Side-chain recognition of a bacterial nucleotidyltransferase domain-containing protein by an antibody Fv

The target is a nucleotidyltransferase domain-containing protein from bacteria, with the sequence: MMRNDKYFLDALDKIKNLLSTIALRGSVYIFGSSVKESYKSTSDIDIAVLSDDKKKVILLKSEIEELNIPYKVDLIDLKEAGEKIREEILKDGVLIWKS

The starting Fv, numbered sequentially along each chain, is: VH: QVQLPESGPRLVKPSETLSLTCSVSGESITKRLQFWTWIRQHPGKGLEWIGNIYYTGDTDYSPSLKTRLTISIDTSKNQFYLRLNSATAADTAVYYCAREGAIFVGINFLYLAMDVWGQGTTVTVSS VL: DIVMTQSPLSLPVTPGEPASISCRSSQSLLYSDGYNLLDWYLQKPGQSPQLLIYLASYRFSGVPDRFSGSGSGTYFTLKISRVEAEDVGVYYCMQGEDDPDTFGQGTKVEIK

The predicted pose of the binder on its target:
Amino acid sequence: MMRNDKYFLDALDKIKNLLSTIALRGSVYIFGSSVKESYKSTSDIDIAVLSDDKKKVILLKSEIEELNIPYKVDLIDLKEAGEKIREEILKDGVLIWKS
Amino acid sequence: QVQLPESGPRLVKPSETLSLTCSVSGESITKRLQFWTWIRQHPGKGLEWIGNIYYTGDTDYSPSLKTRLTISIDTSKNQFYLRLNSATAADTAVYYCAREGAIFVGINFLYLAMDVWGQGTTVTVSS
Amino acid sequence: DIVMTQSPLSLPVTPGEPASISCRSSQSLLYSDGYNLLDWYLQKPGQSPQLLIYLASYRFSGVPDRFSGSGSGTYFTLKISRVEAEDVGVYYCMQGEDDPDTFGQGTKVEIK
Repeated sequence: MMRNDKYFLDALDKIKNLLSTIALRGSVYIFGSSVKESYKSTSDIDIAVLSDDKKKVILLKSEIEELNIPYKVDLIDLKEAGEKIREEILKDGVLIWKS
Repeated sequence: QVQLPESGPRLVKPSETLSLTCSVSGESITKRLQFWTWIRQHPGKGLEWIGNIYYTGDTDYSPSLKTRLTISIDTSKNQFYLRLNSATAADTAVYYCAREGAIFVGINFLYLAMDVWGQGTTVTVSS
Repeated sequence: DIVMTQSPLSLPVTPGEPASISCRSSQSLLYSDGYNLLDWYLQKPGQSPQLLIYLASYRFSGVPDRFSGSGSGTYFTLKISRVEAEDVGVYYCMQGEDDPDTFGQGTKVEIK
């Protein structure tokens, strides 16, 4: 089950707003500790992006660092990830954005 | 006014490396939300996108050129570069640098378009 | 790669008359929020290309209102309501929907 504390959900809303602003085409997932019951309130936010629009992925990487959120956000580009890691994230990750 | 003069050797021998510089003036190359782009135009033919670079050093390359292509940036010199290895006659073209600049549409929709172009430099690959 | 096909490839025009150029893409350029990711460029003789129209129908800053773009999905049109001598050159459509960005072959507009 996905992490649902107040500060995480606020951070998630900011990430979704950024995705809308840059008009990212593709899918974005939360994975790692944020989709497990064992998460901590200080845990990093792990996100993965699957998109054919490499410019927008580059923008996402850069602009996510400019968001005012109290967590380290780690981003993986699924098109550049190893096949096994990609399959694990697509299987077990939680979809937060699709367009 | 933003200007993007291209420079580099005009004649390249086959199998050697084609190397070009784009010098950016009128703004910092580290400005966010825009990309620095190479395009070429073959003799008597249309335009071909080569690739781009963000100020962070992240690149996106045309798949047809990717194995021979390096685009790099030097933020201290306000320049970005094109290197194309193993040149052939098919690489003969006019080479342009361009800025993919931010255009906001509606409330907060970001679009990127090539809104500034250099004057172009002709590179001939010949023995 | 998305293939962009322009028609006509050569367009002789009479000053003062309308002109129309079409561009067809091998895949839809329509994004989910209703924007079509198609741009038009003009390369005047001896010059670099210049942005004319973006997102199929938006005129770039400084572009005269005699230029208009329309279309959606896979078929797009650039129109010049009254051609002027300064409008000669090669017109290119370009798609930004899929990597790599690709251009049409160009349409050469020249005064008859």

All structures and outcomes described here are computed predictions, and none has been measured experimentally.

The first design carries VL E97M, a substitution in CDR-L3 that is predicted to be neutral. Glu97 forms a salt bridge and a backbone hydrogen bond with target Arg25, whereas methionine simply lies against the arginine. Neighboring VL Asp98 takes over the salt bridge, VL Asp99 gains a backbone hydrogen bond to target Asp52, and VL Tyr31 meets target Ser99. These adjustments may offset the loss. The starting Fv remains the incumbent.

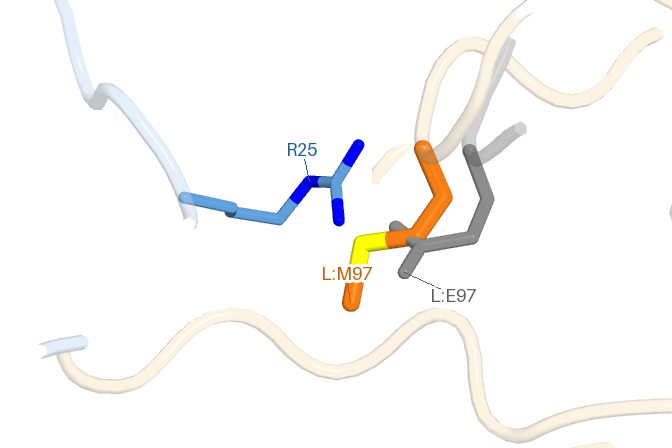
VL E97M beside target Arg25, with the old side chain in gray, the new one in orange and target residues in blue. In every panel, a dashed line is a polar contact in that particular model; the discussion ignores those that don't recur across predictions.

VH Y54W, in CDR-H2, is predicted to be strongly deleterious. Tyr54 rests against Ile58, Leu59 and Ser62 on a target helix. Tryptophan keeps those partners and adds a hydrogen bond to Ser62, while VH Asp60 gains a salt bridge to target Lys54. The contacts do not explain the result, although the larger indole ring may be an awkward fit. Tyrosine stays.

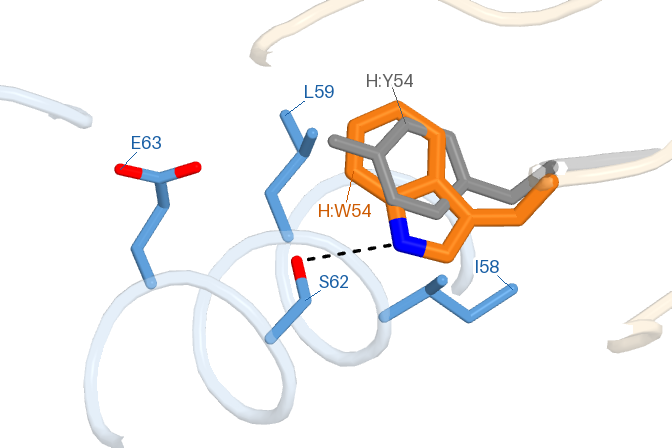
VH Y54W with target Ile58, Leu59, Ser62 and Glu63.

A strongly deleterious effect is also predicted for VH F35T, in CDR-H1. Phe35 covers target Lys55, Ile58 and Leu59, a surface well suited to a broad nonpolar ring. With the small, polar threonine, the complex cannot be modelled reliably, so its contacts are unknown. The phenyl ring probably serves as an anchor, and it is retained.

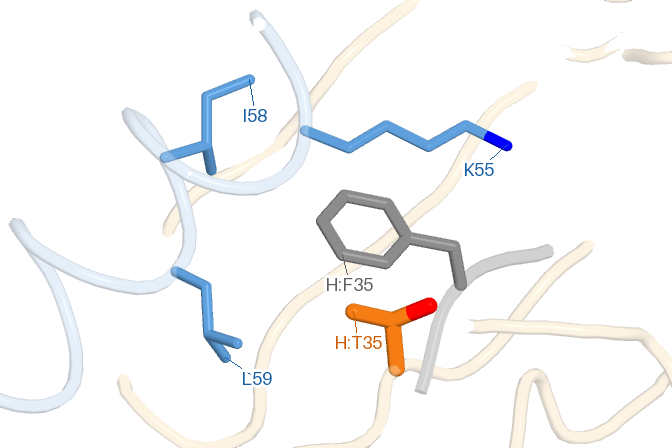
VH F35T with target Lys55, Ile58 and Leu59.

The next design combines VH Y54H with VL Y31D and VL E97M, and is predicted to be neutral overall. VH His54 keeps target Ile58 and hydrogen-bonds to Ser62, but loses Leu59. In CDR-L1, VL Tyr31 hydrogen-bonds to the backbone of target Ala23 and Leu24 and lies against Ala23 and Arg25; aspartate only grazes Arg25, as does VL Met97. VH Leu110 gains a backbone hydrogen bond to target Lys56. Histidine may preserve enough of a ring contact to be tolerated, but the individual effects cannot be separated. None of the substitutions is kept.

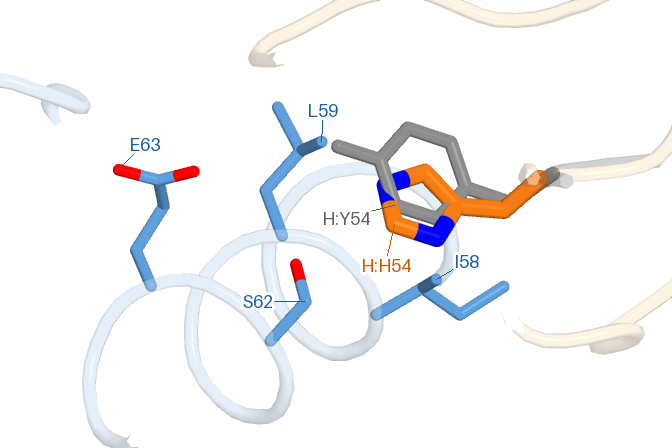
VH Y54H with target Ile58, Leu59, Ser62 and Glu63.

VH D60V, in CDR-H2, is predicted to be beneficial. In the incumbent, Asp60 touches target Lys54 without forming a salt bridge, and valine maintains that contact. Much of a lysine side chain is hydrocarbon, so valine may suit it better than a carboxylate that gives up water without gaining a charge partner. Elsewhere, VH Leu33 reaches target Leu59 and VH Leu110 gains the backbone hydrogen bond to Lys56, while VL Tyr31 loses its packing against Ala23. This design becomes the incumbent.

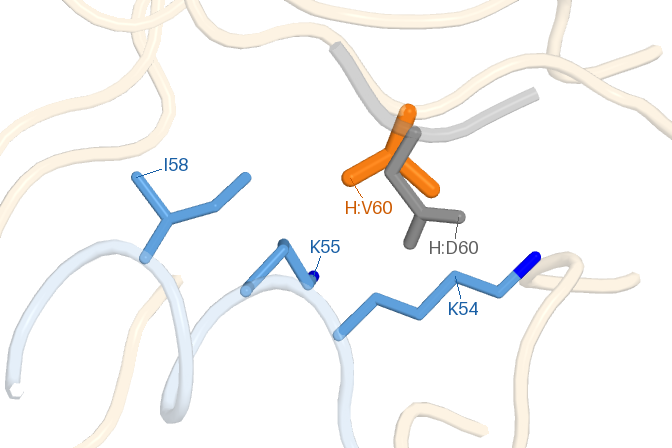
VH D60V with target Lys54, Lys55 and Ile58.

On this background, VH Y54S is predicted to be strongly deleterious. Serine gives up the tyrosine's contacts with target Leu59 and Ser62 and scarcely reaches Ile58. VH Tyr55 acquires a hydrogen bond to target Glu66, but VH Leu110 loses its backbone bond to Thr21. Taken with the tryptophan and histidine results, this suggests that VH position 54 needs a ring of moderate size. The incumbent is unchanged.

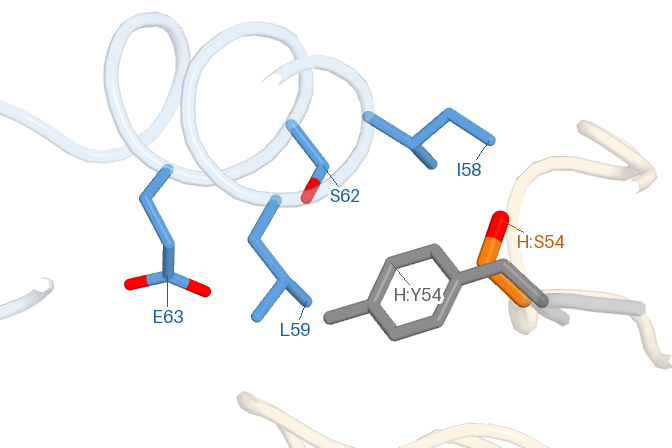
VH Y54S with target Ile58, Leu59, Ser62 and Glu63.

For VH R32Y, in CDR-H1, the predicted effect is strongly deleterious. Arg32 forms a salt bridge with target Glu63 and lies against Glu66. Tyrosine touches and hydrogen-bonds to Glu63, but the Glu66 contact disappears, along with the bond from VH Leu110 to target Lys56. An uncharged donor appears to be a poor replacement for a cation at this acidic stretch of helix, and arginine stays.

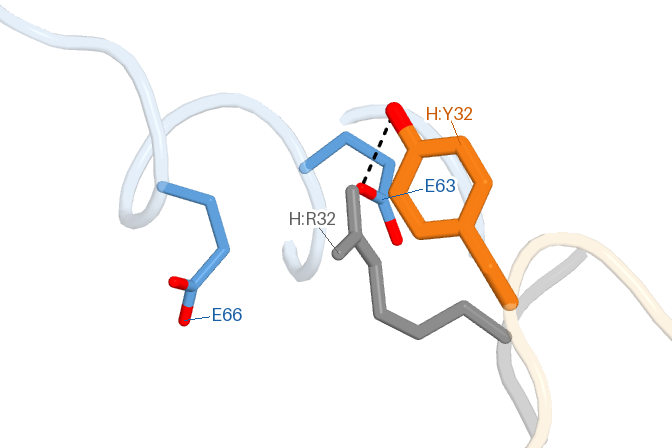
VH R32Y with target Glu63 and Glu66.

VL D98K reverses a charge in CDR-L3 and is predicted to be neutral. Neither aspartate nor lysine makes a persistent contact with the target here, which probably explains the indifference. The lysine is not carried forward.

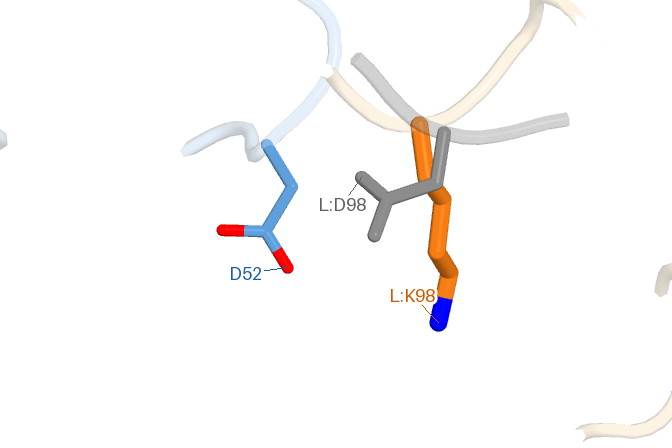
VL D98K with target Asp52.

Introducing VH T56D into CDR-H2 is predicted to be deleterious. Thr56 only brushes target Ser62, aspartate finds no lasting partner, and VH Leu33 loses its contact with target Leu59. Such small changes explain little, though an added negative charge may be unwelcome near the helix bearing Glu63 and Glu66. The incumbent keeps threonine.

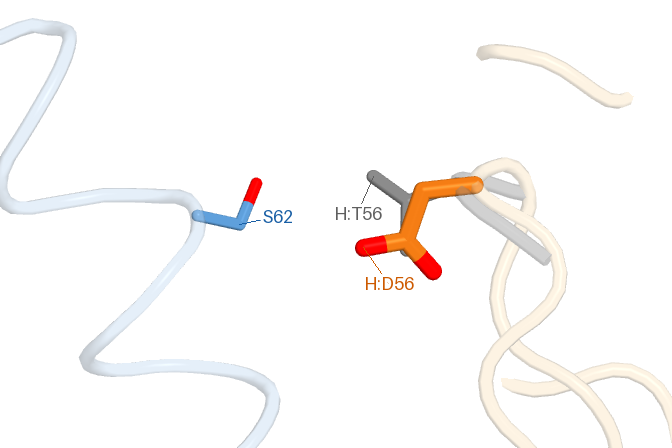
VH T56D with target Ser62.

In CDR-H3, VH F109L is predicted to be neutral. Leucine rests against target Ala23 as phenylalanine does, and VL Tyr31 picks up a contact with target Ser99. The small methyl group of alanine seems to be covered adequately by either an aliphatic or an aromatic partner. Phe109 remains.

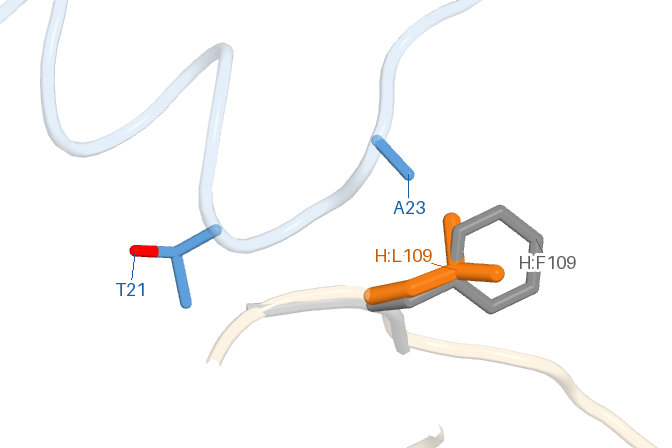
VH F109L with target Thr21 and Ala23.

A design with VH R32L, VH D58L and VL D99G is predicted to be strongly deleterious. In the incumbent, VH Arg32 pairs with target Glu63, VH Asp58 pairs with Lys61 and touches Ile58, and VL Asp99 sits near the similarly charged Asp53. The variant yields no dependable model of the complex. Losing the salt bridges plausibly outweighs any relief of repulsion, but no single substitution can be blamed. All are discarded.

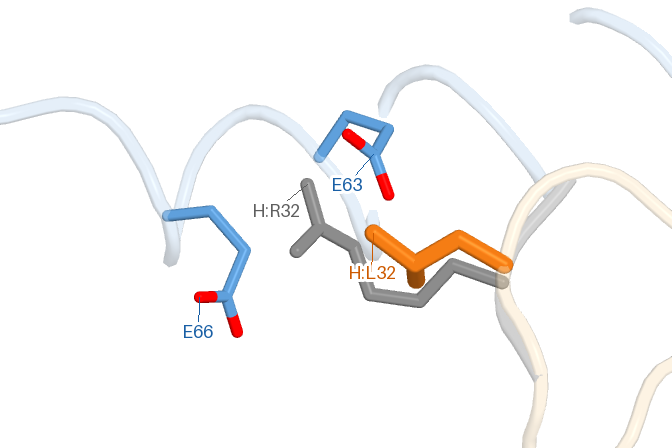
VH R32L with target Glu63 and Glu66, the variant superposed on the earlier design's pose.

Removing a hydroxyl from CDR-H2 with VH Y55F is predicted to be neutral. Both rings make only glancing contact with target Ser62, so the hydroxyl seems to contribute little in this setting. VH Arg32 gains hydrogen bonds to Ser62, including its backbone, without a net predicted benefit. The incumbent stands.

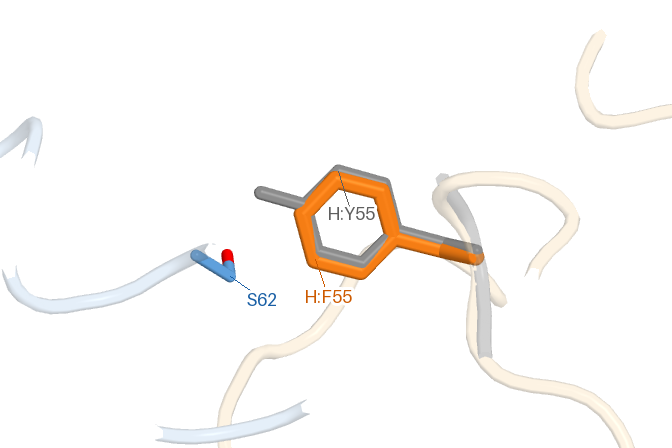
VH Y55F with target Ser62.

Together, VH F109Y, VL D33N and VL G96S are predicted to be beneficial. VH Tyr109 keeps the contact with target Ala23. VL Asn33, in CDR-L1, lightly touches that alanine where aspartate had no regular partner, and VL Ser96, like the CDR-L3 glycine it replaces, has no sustained target contact. CDR-H3 shifts its attention toward target Thr21: VH Asn108 gains hydrogen bonding to it, including a backbone bond, and VH Leu110 packs against it while giving up Ile22 and the bond to Lys56. VH Leu33 also loses target Leu59. Better seating around Thr21 may underlie the gain, which belongs to the substitutions as a group. This design becomes the incumbent.

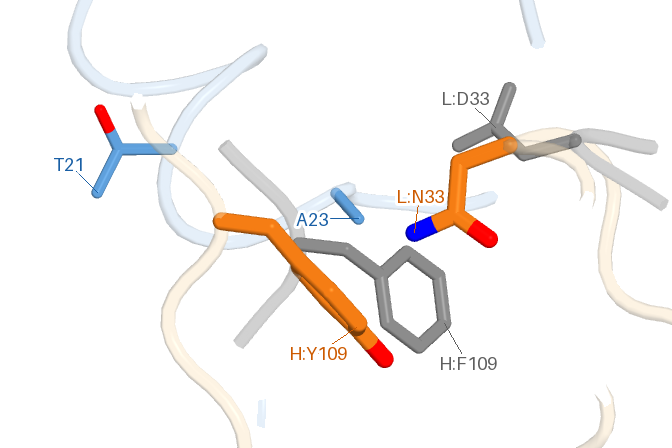
VH F109Y and VL D33N with target Thr21 and Ala23.

The combination of VH R32L, T56V and N108T is predicted to be strongly deleterious. VH Leu32 still touches target Glu66 but cannot form the salt bridge to Glu63, and VH Val56 loses the faint contact with Ser62. VH Thr108 only skims target Ser20 and Thr21, where asparagine makes hydrogen bonds and packs against Thr21. VH Leu112 also loses target Lys55. Polar attachments thus disappear from separate parts of the interface, and their shares of the damage are unknown. Nothing is carried forward.

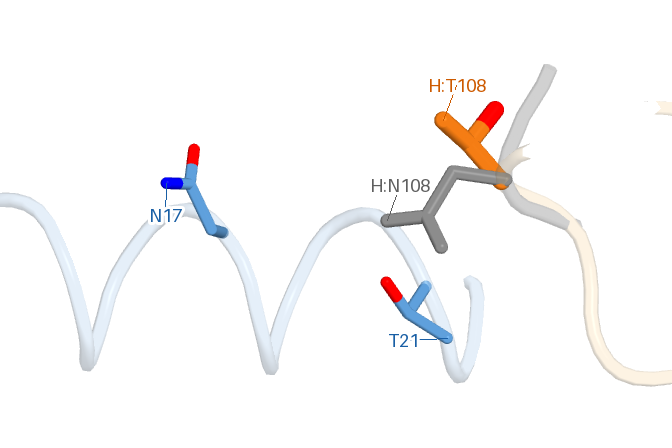
VH N108T with target Asn17 and Thr21.

Applied to the present incumbent, VL E97M is predicted to be neutral. Methionine again replaces the salt bridge and backbone hydrogen bond to target Arg25 with simple packing, and VL Asp98 again supplies a salt bridge instead. VL Tyr31 gains target Ser99, while VH Asn108 loses its backbone bond to Thr21. The adjacent acid seems able to stand in for Glu97, and the incumbent is retained.

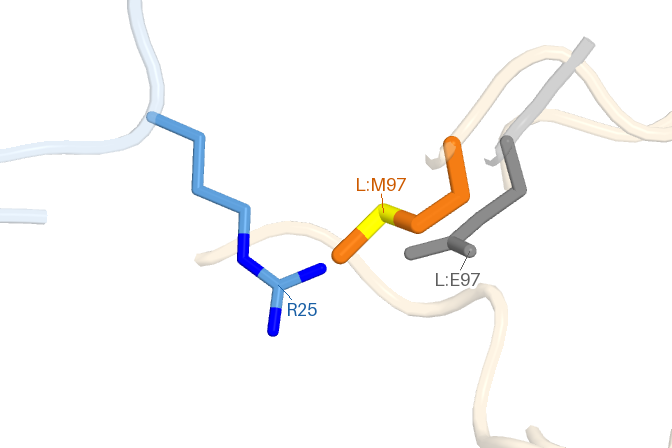
VL E97M with target Arg25.

The best design overall carries VH D60V and F109Y with VL D33N and G96S. It is predicted to be far better than the starting Fv, and its interface is modelled with confidence. Its sequence is: VH: QVQLPESGPRLVKPSETLSLTCSVSGESITKRLQFWTWIRQHPGKGLEWIGNIYYTGDTVYSPSLKTRLTISIDTSKNQFYLRLNSATAADTAVYYCAREGAIFVGINYLYLAMDVWGQGTTVTVSS VL: DIVMTQSPLSLPVTPGEPASISCRSSQSLLYSNGYNLLDWYLQKPGQSPQLLIYLASYRFSGVPDRFSGSGSGTYFTLKISRVEAEDVGVYYCMQSEDDPDTFGQGTKVEIK

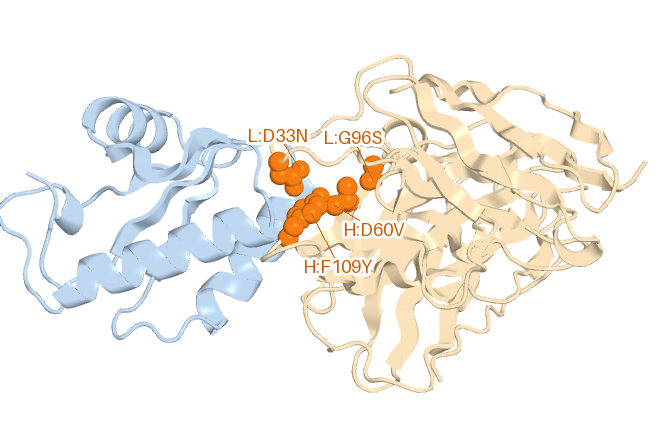
The final complex, with the target in pale blue, the Fv in pale orange and side chains that differ from the start as orange spheres.

The predictions favor a binder that covers the target's Lys55, Ile58 and Leu59 with aromatic rings, using phenylalanine at VH 35 and tyrosine at VH 54. Small polar residues fare badly at both positions, as does tryptophan at VH 54. Around this patch they favor arginine at VH 32 for target Glu63 and valine over aspartate at VH 60 for Lys54. The best design also keeps VH Asp58 opposite Lys61 and VH Glu100 opposite Lys55, although neither is tested alone. Removing the positive charge at VH 32 or adding a negative one at VH 56 is best avoided.

At target residues 21 to 25, the favored arrangement has VH Asn108 and the backbone of VH Leu110 hydrogen-bonding to Thr21, a bulky side chain at VH 109 against Ala23, and VL Tyr31 beside Ala23 and Arg25. VH Tyr109, VL Asn33 and VL Ser96 are supported only as a set. The predictions are more permissive at VH 55, VL 97 and VL 98, where the single substitutions tried make little difference.